Design review of a nanobody against a YCII-related domain-containing protein

The target was a YCII-related domain-containing protein from the Terrabacteria group, possibly a single domain of it, with this sequence: MKYLFLLYGTPLDEQSAEEQRETYTAYKAANEALAKAGVLIDCAPLQPVSASTTVQVRDGETLLTDGPAAEIKEHFGGYTLVECADLDEALRWAALMPAANGGSVEVRPLVPVEVPA

The starting binder was a nanobody (VHH) of 124 residues: QVQLVESGGGLVQAGGSLRLSCAASRRTPKLYSMAWFRQAPGKEREFVAKIILKDGSTTYGDSVKGRFTISRDNAEYLVYLQMDSLKPEDTAVYYCAANAGASDDDDEEFYAYWGQGTQVTVSS

Predicted complex (target, then binder):
């Protein structure tokens, strides 16, 4: 089964350049451990919310708003996608992520969906 | 990159004592736990001991419980393994390991950082 880890920690734009390198290094090491175990599908850090743009279409009009959608958590900094046997295993892998130490990791199972060709 | 550097290995007679040290070459990233593993020739790597750096809580493998003590310095990224009542079966390469998450698992796959190892040889 596939599980998405939503990684919540200190935003990159609230970190010094040295702290950003430290954060990147910690996540790289954790994701490499997942890769060595054969469970890692994908991962990426995200730019700060200040770099986001929200798109909505209302009455046929496209609306672009700088920043994130109004109801998302402000400290969302990246994701890791894994495939493993069950939720219990996914939670053990999620605990390895640096966000679990002082921040949060939201673990959400994927719904199996076939993408049309 | 965090590099872990082990020291204190060597040759010791059975019944003797030895103290291993592990230091992180950098204070970052923030580490959650540090552990010792060992590997004898031809055997799988074995969990020895773990310490949670925040609160000092410890866990030991069954084969070393009561003989080995893991401890930390107040400079949170320096860890010791005091090995007492050493036996020839304790002969192995001892590895320091660490993780920056919050995993409480003892299996080696849950440690992202590893040292090069230090040889401990216990003669009879």
């Amino acid at each position: 089964m596939k599980y998405l880890f939503l990684l919540y920690g200190t935003p990159l734009d609230e970190q010094s350049a040295e702290e950003q390198r430290e954060t990147y290094t910690a996540y790289k090491a954790a994701n490499e451990a997942l890769a060595k175990a054969g469970v890692l599908i994908d991962c990426a850090p995200l730019q700060p919310v200040s770099a986001s743009t929200t798109v909505q279409v209302r009455d046929g009009e496209t609306l672009l708003t700088d920043g994130p959608a109004a109801e998302i958590k402000e400290h969302f900094g990246g994701y890791t996608l894994v495939e493993c046997a069950d939720l219990d295993e996914a939670l053990r892998w999620a605990a390895l992520m640096p966000a679990a130490n002082g921040g949060s990791v939201e673990v959400r199972p994927l719904v199996p969906v076939e993408v049309p060709a | 990159q965090v590099q872990l550097v082990e020291s204190g290995g060597g040759l010791v007679q059975a019944g003797g004592s030895l103290r291993l040290s592990c230091a992180a070459s950098r204070r970052t990233p923030k580490l959650y736990s540090m552990a010792w593993f060992r590997q004898a020739p031809g055997k799988e790597r074995e969990f020895v001991a773990k310490i949670i750096l925040k609160d000092g809580s410890t866990t030991y493998g069954d084969s070393v419980k009561g003989r080995f003590t893991i401890s930390r310095d107040n400079a949170e990224y320096l860890v010791y393994l005091q090995m007492d009542s050493l036996k020839p079966e304790d002969t192995a390469v001892y590895y320091c390991a660490a993780n920056a998450g919050a995993s409480d698992d003892d299996d080696e796959e849950f440690y992202a950082y590893w040292g090069q190892g230090t040889q401990v040889t216990v003669s009879s």

The site was mostly helical. One stretch of the target presented Glu22, Ala26 and Ala29, and another presented Arg92, Trp93, Ala95, Leu96 and Ala100, with Asn101 in an adjoining loop. Numbering is sequential along each chain and follows no antibody scheme. Every structure and binding outcome described here was computed, and none was measured.

In the starting model, the binder's CDR1 loop ran past target Glu18, Glu22, Ala26 and Asn101. Its CDR3 loop covered the rest of the site, with the backbone of binder Ala102 and Ser103 hydrogen-bonded to the backbone of target Ala95. Each round made changes to the template, meaning the best design up to that point.

Round 1 combined G101P, A102V, S103P and F110P in CDR3, and the predicted association with the target was strongly disfavored relative to the template. Binder Ala102 and Ser103 had supplied the backbone bonds to target Ala95, while binder Phe110 had rested against target Arg92 and Trp93. The variant could not be placed reliably, so its contacts were unknown. Proline restricts the backbone and lacks an amide hydrogen, so three in one loop may have spoiled its shape, although no single change could be blamed. The template was kept.

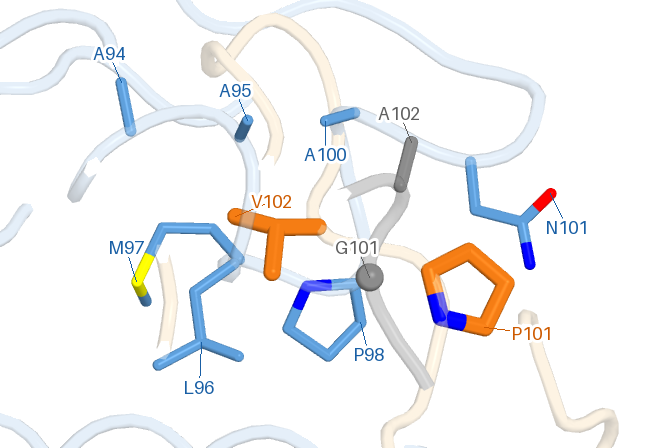
A102V and G101P are laid onto the template's pose near target Ala95, Leu96, Pro98 and Asn101, with old side chains in gray, new ones in orange and target residues in blue. In every panel, a dashed line is a polar contact in that particular model; the discussion ignores those that don't recur across predictions.

With D105E and A112V introduced in round 2, the predicted affinity rose. Binder Ala112 had touched target Ala29, and the valine kept that contact while also reaching target Leu96. At binder position 105, glutamate lay against target Arg92 but lost the salt bridge that aspartate had made. Fuller nonpolar contact from the branched valine seemed the likelier source of the gain, though the two changes were not separated. Both were carried forward.

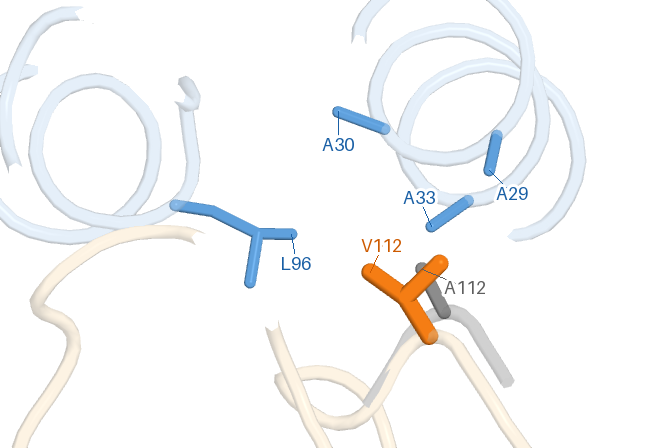
A112V is shown with target Ala29, Ala30, Ala33 and Leu96.

The change in round 3 was G101Q, and the computed verdict was strongly destabilizing for binding. Binder Gly101 had lain in glancing contact with target Ala95, Leu96, Met97, Pro98 and Asn101, and with glutamine there no dependable complex emerged. Since this change came alone, it suggested that the position had little room for a side chain, or that the loop needed a backbone conformation that glycine adopts most easily. Glycine was retained.

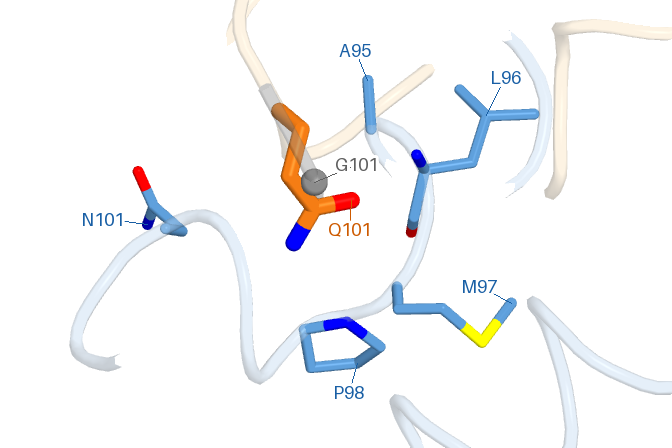
G101Q is shown with target Ala95, Leu96, Met97, Pro98 and Asn101.

For the binder carrying S103R, F110M, V112Y and Y113Q in round 4, the modelled association was much less favorable than for the template. Binder Ser103 had contacted target Ala95 and Leu96, Phe110 had met target Arg92 and Trp93, and Val112 and Tyr113 had shared target Ala29. No trustworthy pose showed what replaced these contacts. Large side chains at 103 and 112 may have crowded the helices, while the loss of rings at 110 and 113 may have removed useful surface. All four changes were dropped.

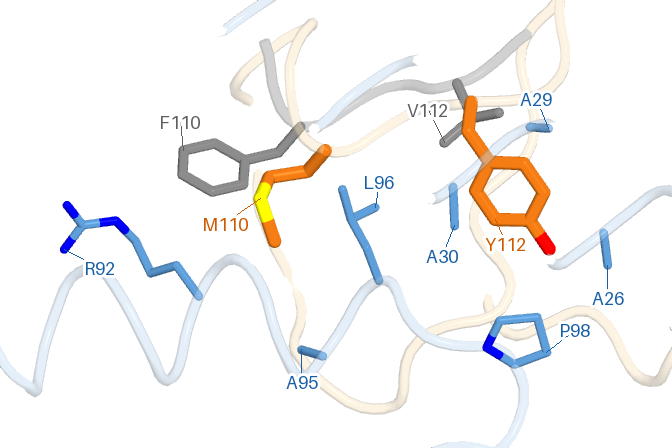
V112Y and F110M are shown with target residues including Ala29, Ala30, Arg92 and Leu96.

With Y32F introduced in round 5, the predicted affinity held about steady. This CDR1 residue lay against target Asn101 as either tyrosine or phenylalanine, which suggested that the hydroxyl contributed little. Binder Val112 also picked up a contact with target Ala30, without evident benefit. The template kept its tyrosine.

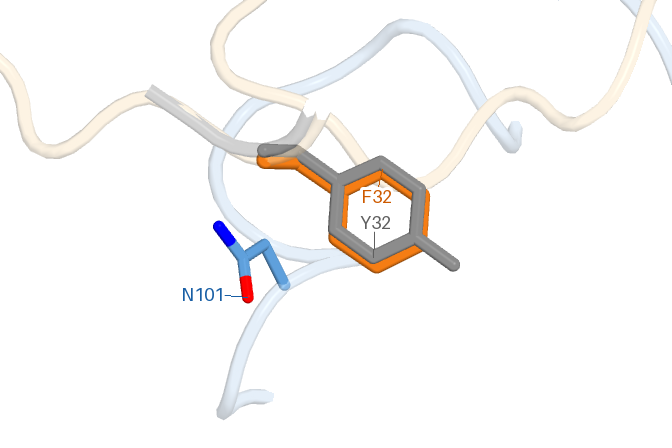
Y32F is shown beside target Asn101.

Round 6 paired N99L with E105D in CDR3, a combination predicted to destabilize binding. Leucine at binder position 99 touched target Leu96 just as asparagine had, so the more hydrophobic side chain found no new partner. The shorter Asp105 only grazed target Arg92, and binder Ser103 lost its contact with target Leu96. Those losses could explain the decline, but it was unclear which change caused it, and neither was kept.

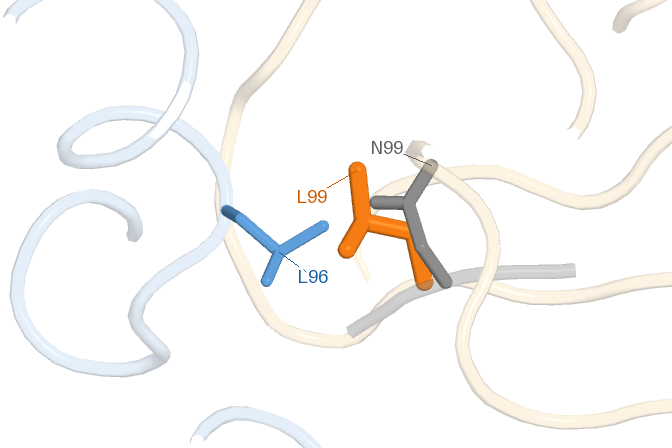
N99L is shown beside target Leu96.

For the binder carrying T28K in round 7, the predicted association was favored over the template. In CDR1, Thr28 had touched target Glu22 and formed a hydrogen bond to it. Lysine kept the contact without that bond, and binder Val112 gained contact with target Ala30. A positive side chain plausibly suited this acidic stretch of the target, which also held Glu18 and Glu19, although this model showed no salt bridge from the lysine. Lys28 joined the template.

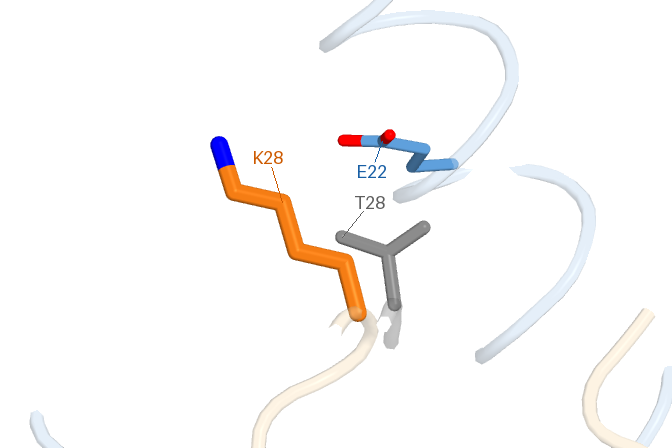
T28K is shown beside target Glu22.

With K30R, E105D, D106T and Y111V introduced in round 8, the computed affinity rose. Binder Asp105 formed a salt bridge with target Arg92, where glutamate had only leaned on it. Val111 brushed target Ala33, whereas Tyr111 had made no lasting contact, and position 106 had no stable partner before or after. Binder Lys30 had made a backbone hydrogen bond to target Asn101, which Arg30 scarcely reached. Elsewhere, binder Ala102 gained contact with target Asn101, while binder Asn99 and Ser103 lost theirs with target Leu96.

The salt bridge was an attractive explanation, but E105D had also been part of the decline in round 6, where no bridge formed. Any benefit from aspartate therefore seemed to depend on the surrounding residues. All four changes were carried forward.

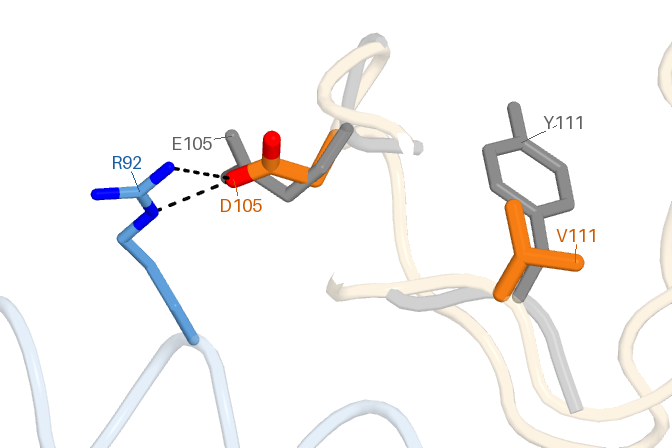
E105D and Y111V are shown with target Arg92.

The change in round 9 was K54S, in CDR2, and it was predicted to be strongly destabilizing for binding. Neither lysine nor serine held a steady contact with the target, and the only difference at the interface was a new contact between binder Glu109 and target Ala37. The contacts did not explain the loss. Lys54 stayed.

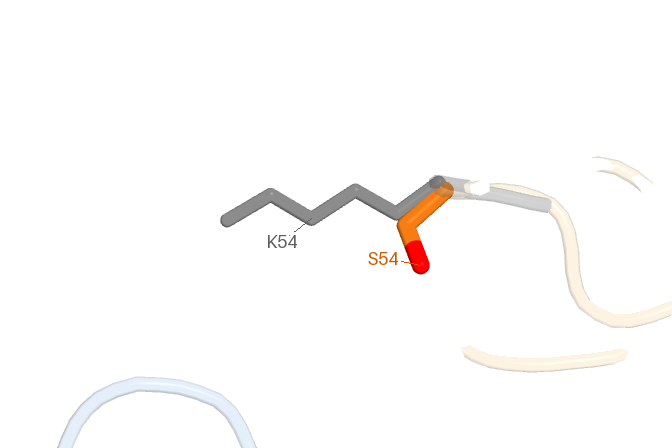
K54S is shown with no target residue close enough to be drawn.

For the binder carrying Y32L and F110L in round 10, the computed association was heavily disfavored relative to the template. Binder Tyr32 had met target Asn101, and Phe110 had by now spread across target Arg92, Trp93 and Leu96. The variant had no convincing placement. Leucine is hydrophobic but lacks a broad, flat face, so ring shape may have mattered at one or both positions. Both aromatic residues were retained.

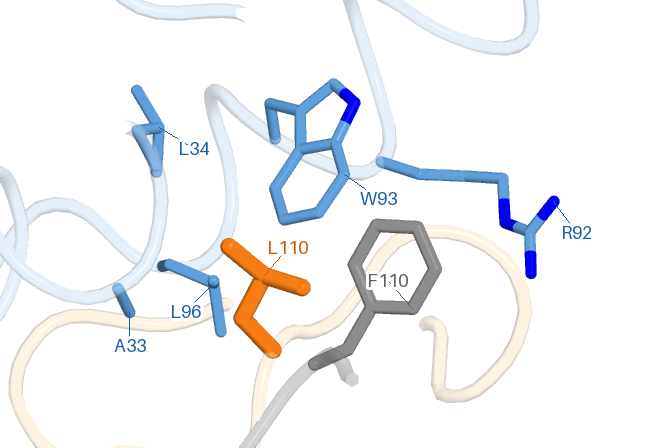
F110L is laid onto the template's pose near target Ala33, Leu34, Arg92, Trp93 and Leu96.

With K28T and D104R introduced in round 11, the predicted affinity was about unchanged. In the current template, binder Lys28 formed a salt bridge with target Glu22, and threonine kept the contact but not the bridge. Binder position 104 had no consistent target partner as either aspartate or arginine. Given round 7, either Arg104 offset the loss of lysine, perhaps by adding positive charge, or lysine mattered less in this background. The template stood.

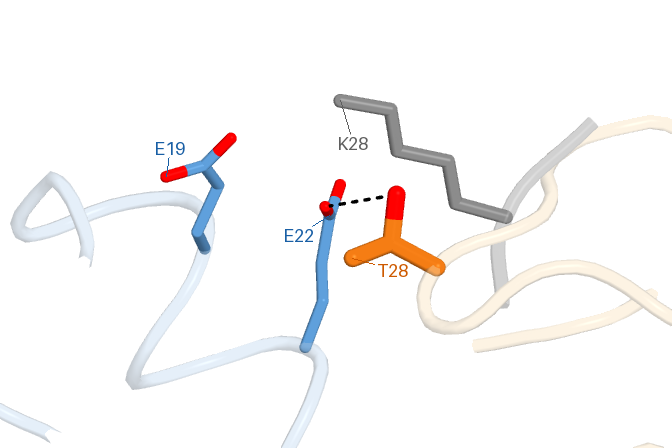
K28T is shown with target Glu19 and Glu22.

Round 12 combined R30F, Y32S, D107E and F110Y, and the modelled effect on binding was strongly destabilizing. Binder Arg30 and Asp107 had made only marginal contact with target Asn101 and Arg92, respectively, while Tyr32 and Phe110 had been more firmly engaged. The variant's position on the target was too uncertain to read. Removing the ring beside target Asn101 or adding a hydroxyl near target Trp93 and Leu96 could each have been costly. None of the changes was adopted.

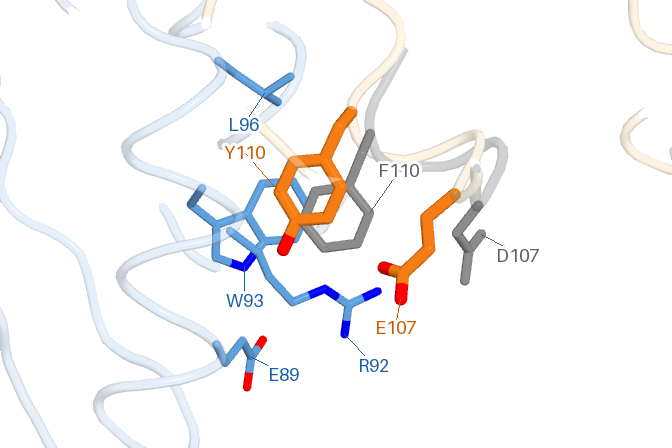
F110Y and D107E are laid onto the template's pose near target Glu89, Arg92, Trp93 and Leu96.

For the binder carrying S103V in round 13, the predicted association was far less favorable than for the template. Valine preserved both the backbone hydrogen bond and the close contact with target Ala95, and binder Gln1 gained a contact with target Thr25, so the contacts offered no clear cause. A branched, nonpolar side chain may have suited this part of CDR3 less well than a small polar one. Serine was kept.

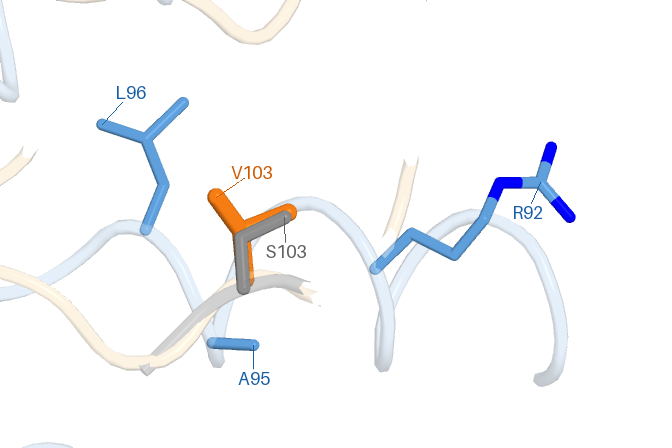
S103V is shown with target Arg92, Ala95 and Leu96.

With K28T and V111Y introduced in round 14, the predicted affinity fell sharply. Binder position 28 lost both its salt bridge and its steady contact with target Glu22, and Tyr111 lacked valine's light touch on target Ala33. CDR3 also appeared to shift: Asn99 and Ser103 regained target Leu96, while Phe110 lost it and Val112 lost target Ala30. Because K28T had been tolerated alongside D104R, the tyrosine may have contributed by unsettling its neighbors, but it was not tested alone. Neither change was kept.

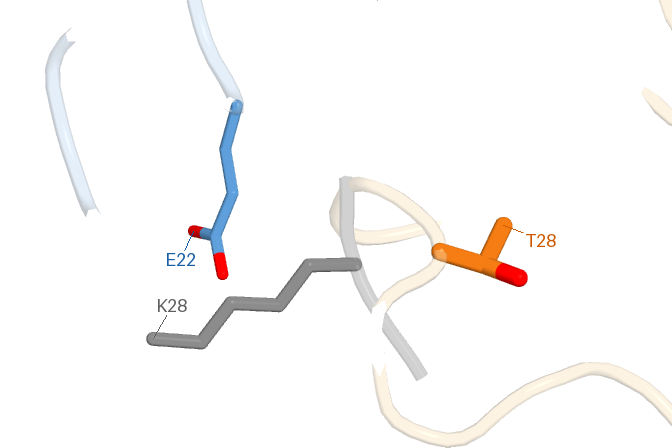
K28T is shown beside target Glu22.

The changes in round 15 were G101L, A102R, E109M and V112W, and the computed verdict was strongly destabilizing for binding. Binder Gly101 and Ala102 had lain along the target between Ala95 and Asn101, Glu109 had touched target Trp93, and Val112 had sat among target Ala29, Ala30 and Leu96. No reliable pose was obtained. Three small residues had become bulky at once, and round 3 suggested that losing Gly101 might have been enough by itself. The template was unchanged.

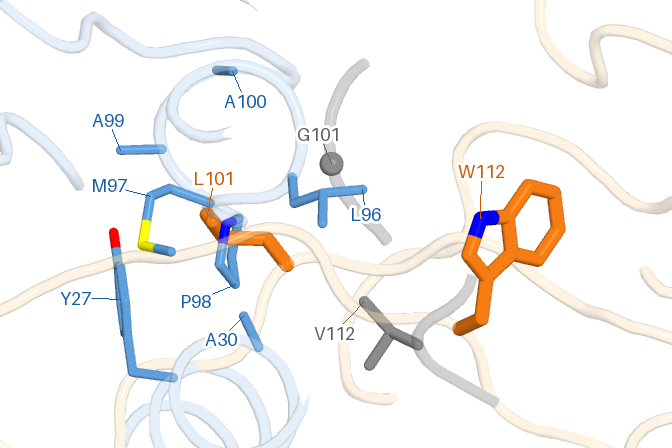
V112W and G101L are laid onto the template's pose near target residues including Tyr27, Ala30, Leu96 and Pro98.

The best design was the one from round 8, which differed from the start by T28K, K30R, D106T, Y111V and A112V, with position 105 back at aspartate. Its predicted binding was far better than that of the starting nanobody, although confidence in its modelled interface was only moderate.

Its sequence was: QVQLVESGGGLVQAGGSLRLSCAASRRKPRLYSMAWFRQAPGKEREFVAKIILKDGSTTYGDSVKGRFTISRDNAEYLVYLQMDSLKPEDTAVYYCAANAGASDDTDEEFVVYWGQGTQVTVSS

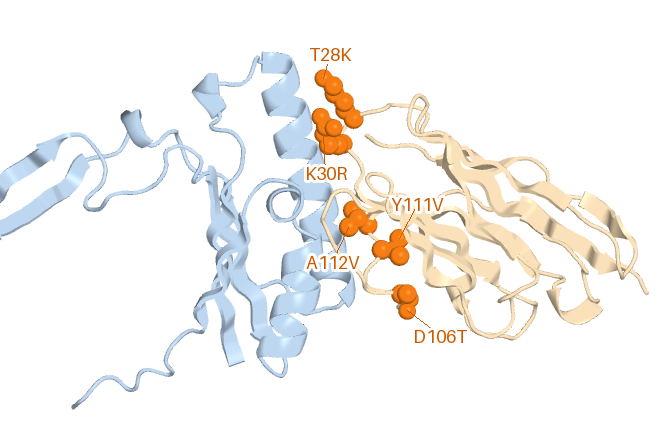
The whole final complex is shown with the target in pale blue, the binder in pale orange and the side chains that differ from the start as orange spheres.

The predictions favored a binder whose CDR3 lay close against the target, with backbone hydrogen bonds from binder Ala100 to target Asn101 and from binder Ala102 and Ser103 to target Ala95. Small side chains suited this segment, and single changes gave direct support for Gly101 and Ser103. The favored designs also had Phe110 over target Arg92, Trp93 and Leu96, and a compact hydrophobic Val112 among target Ala29, Ala30 and Leu96, flanked by binder Glu109 and Tyr113. Evidence for those positions came only from combined changes.

Around that center, the predictions favored lysine at binder position 28 facing target Glu22 and accepted either tyrosine or phenylalanine at 32 beside target Asn101. The best design paired binder Asp105 with target Arg92, and binder Lys54 was preferred to serine for reasons the contacts did not reveal. The changes to avoid, on the same predicted evidence, were prolines or larger side chains at binder positions 101 to 103 and, less certainly, replacement of Phe110, a large aromatic residue at 112 or loss of the ring at 32.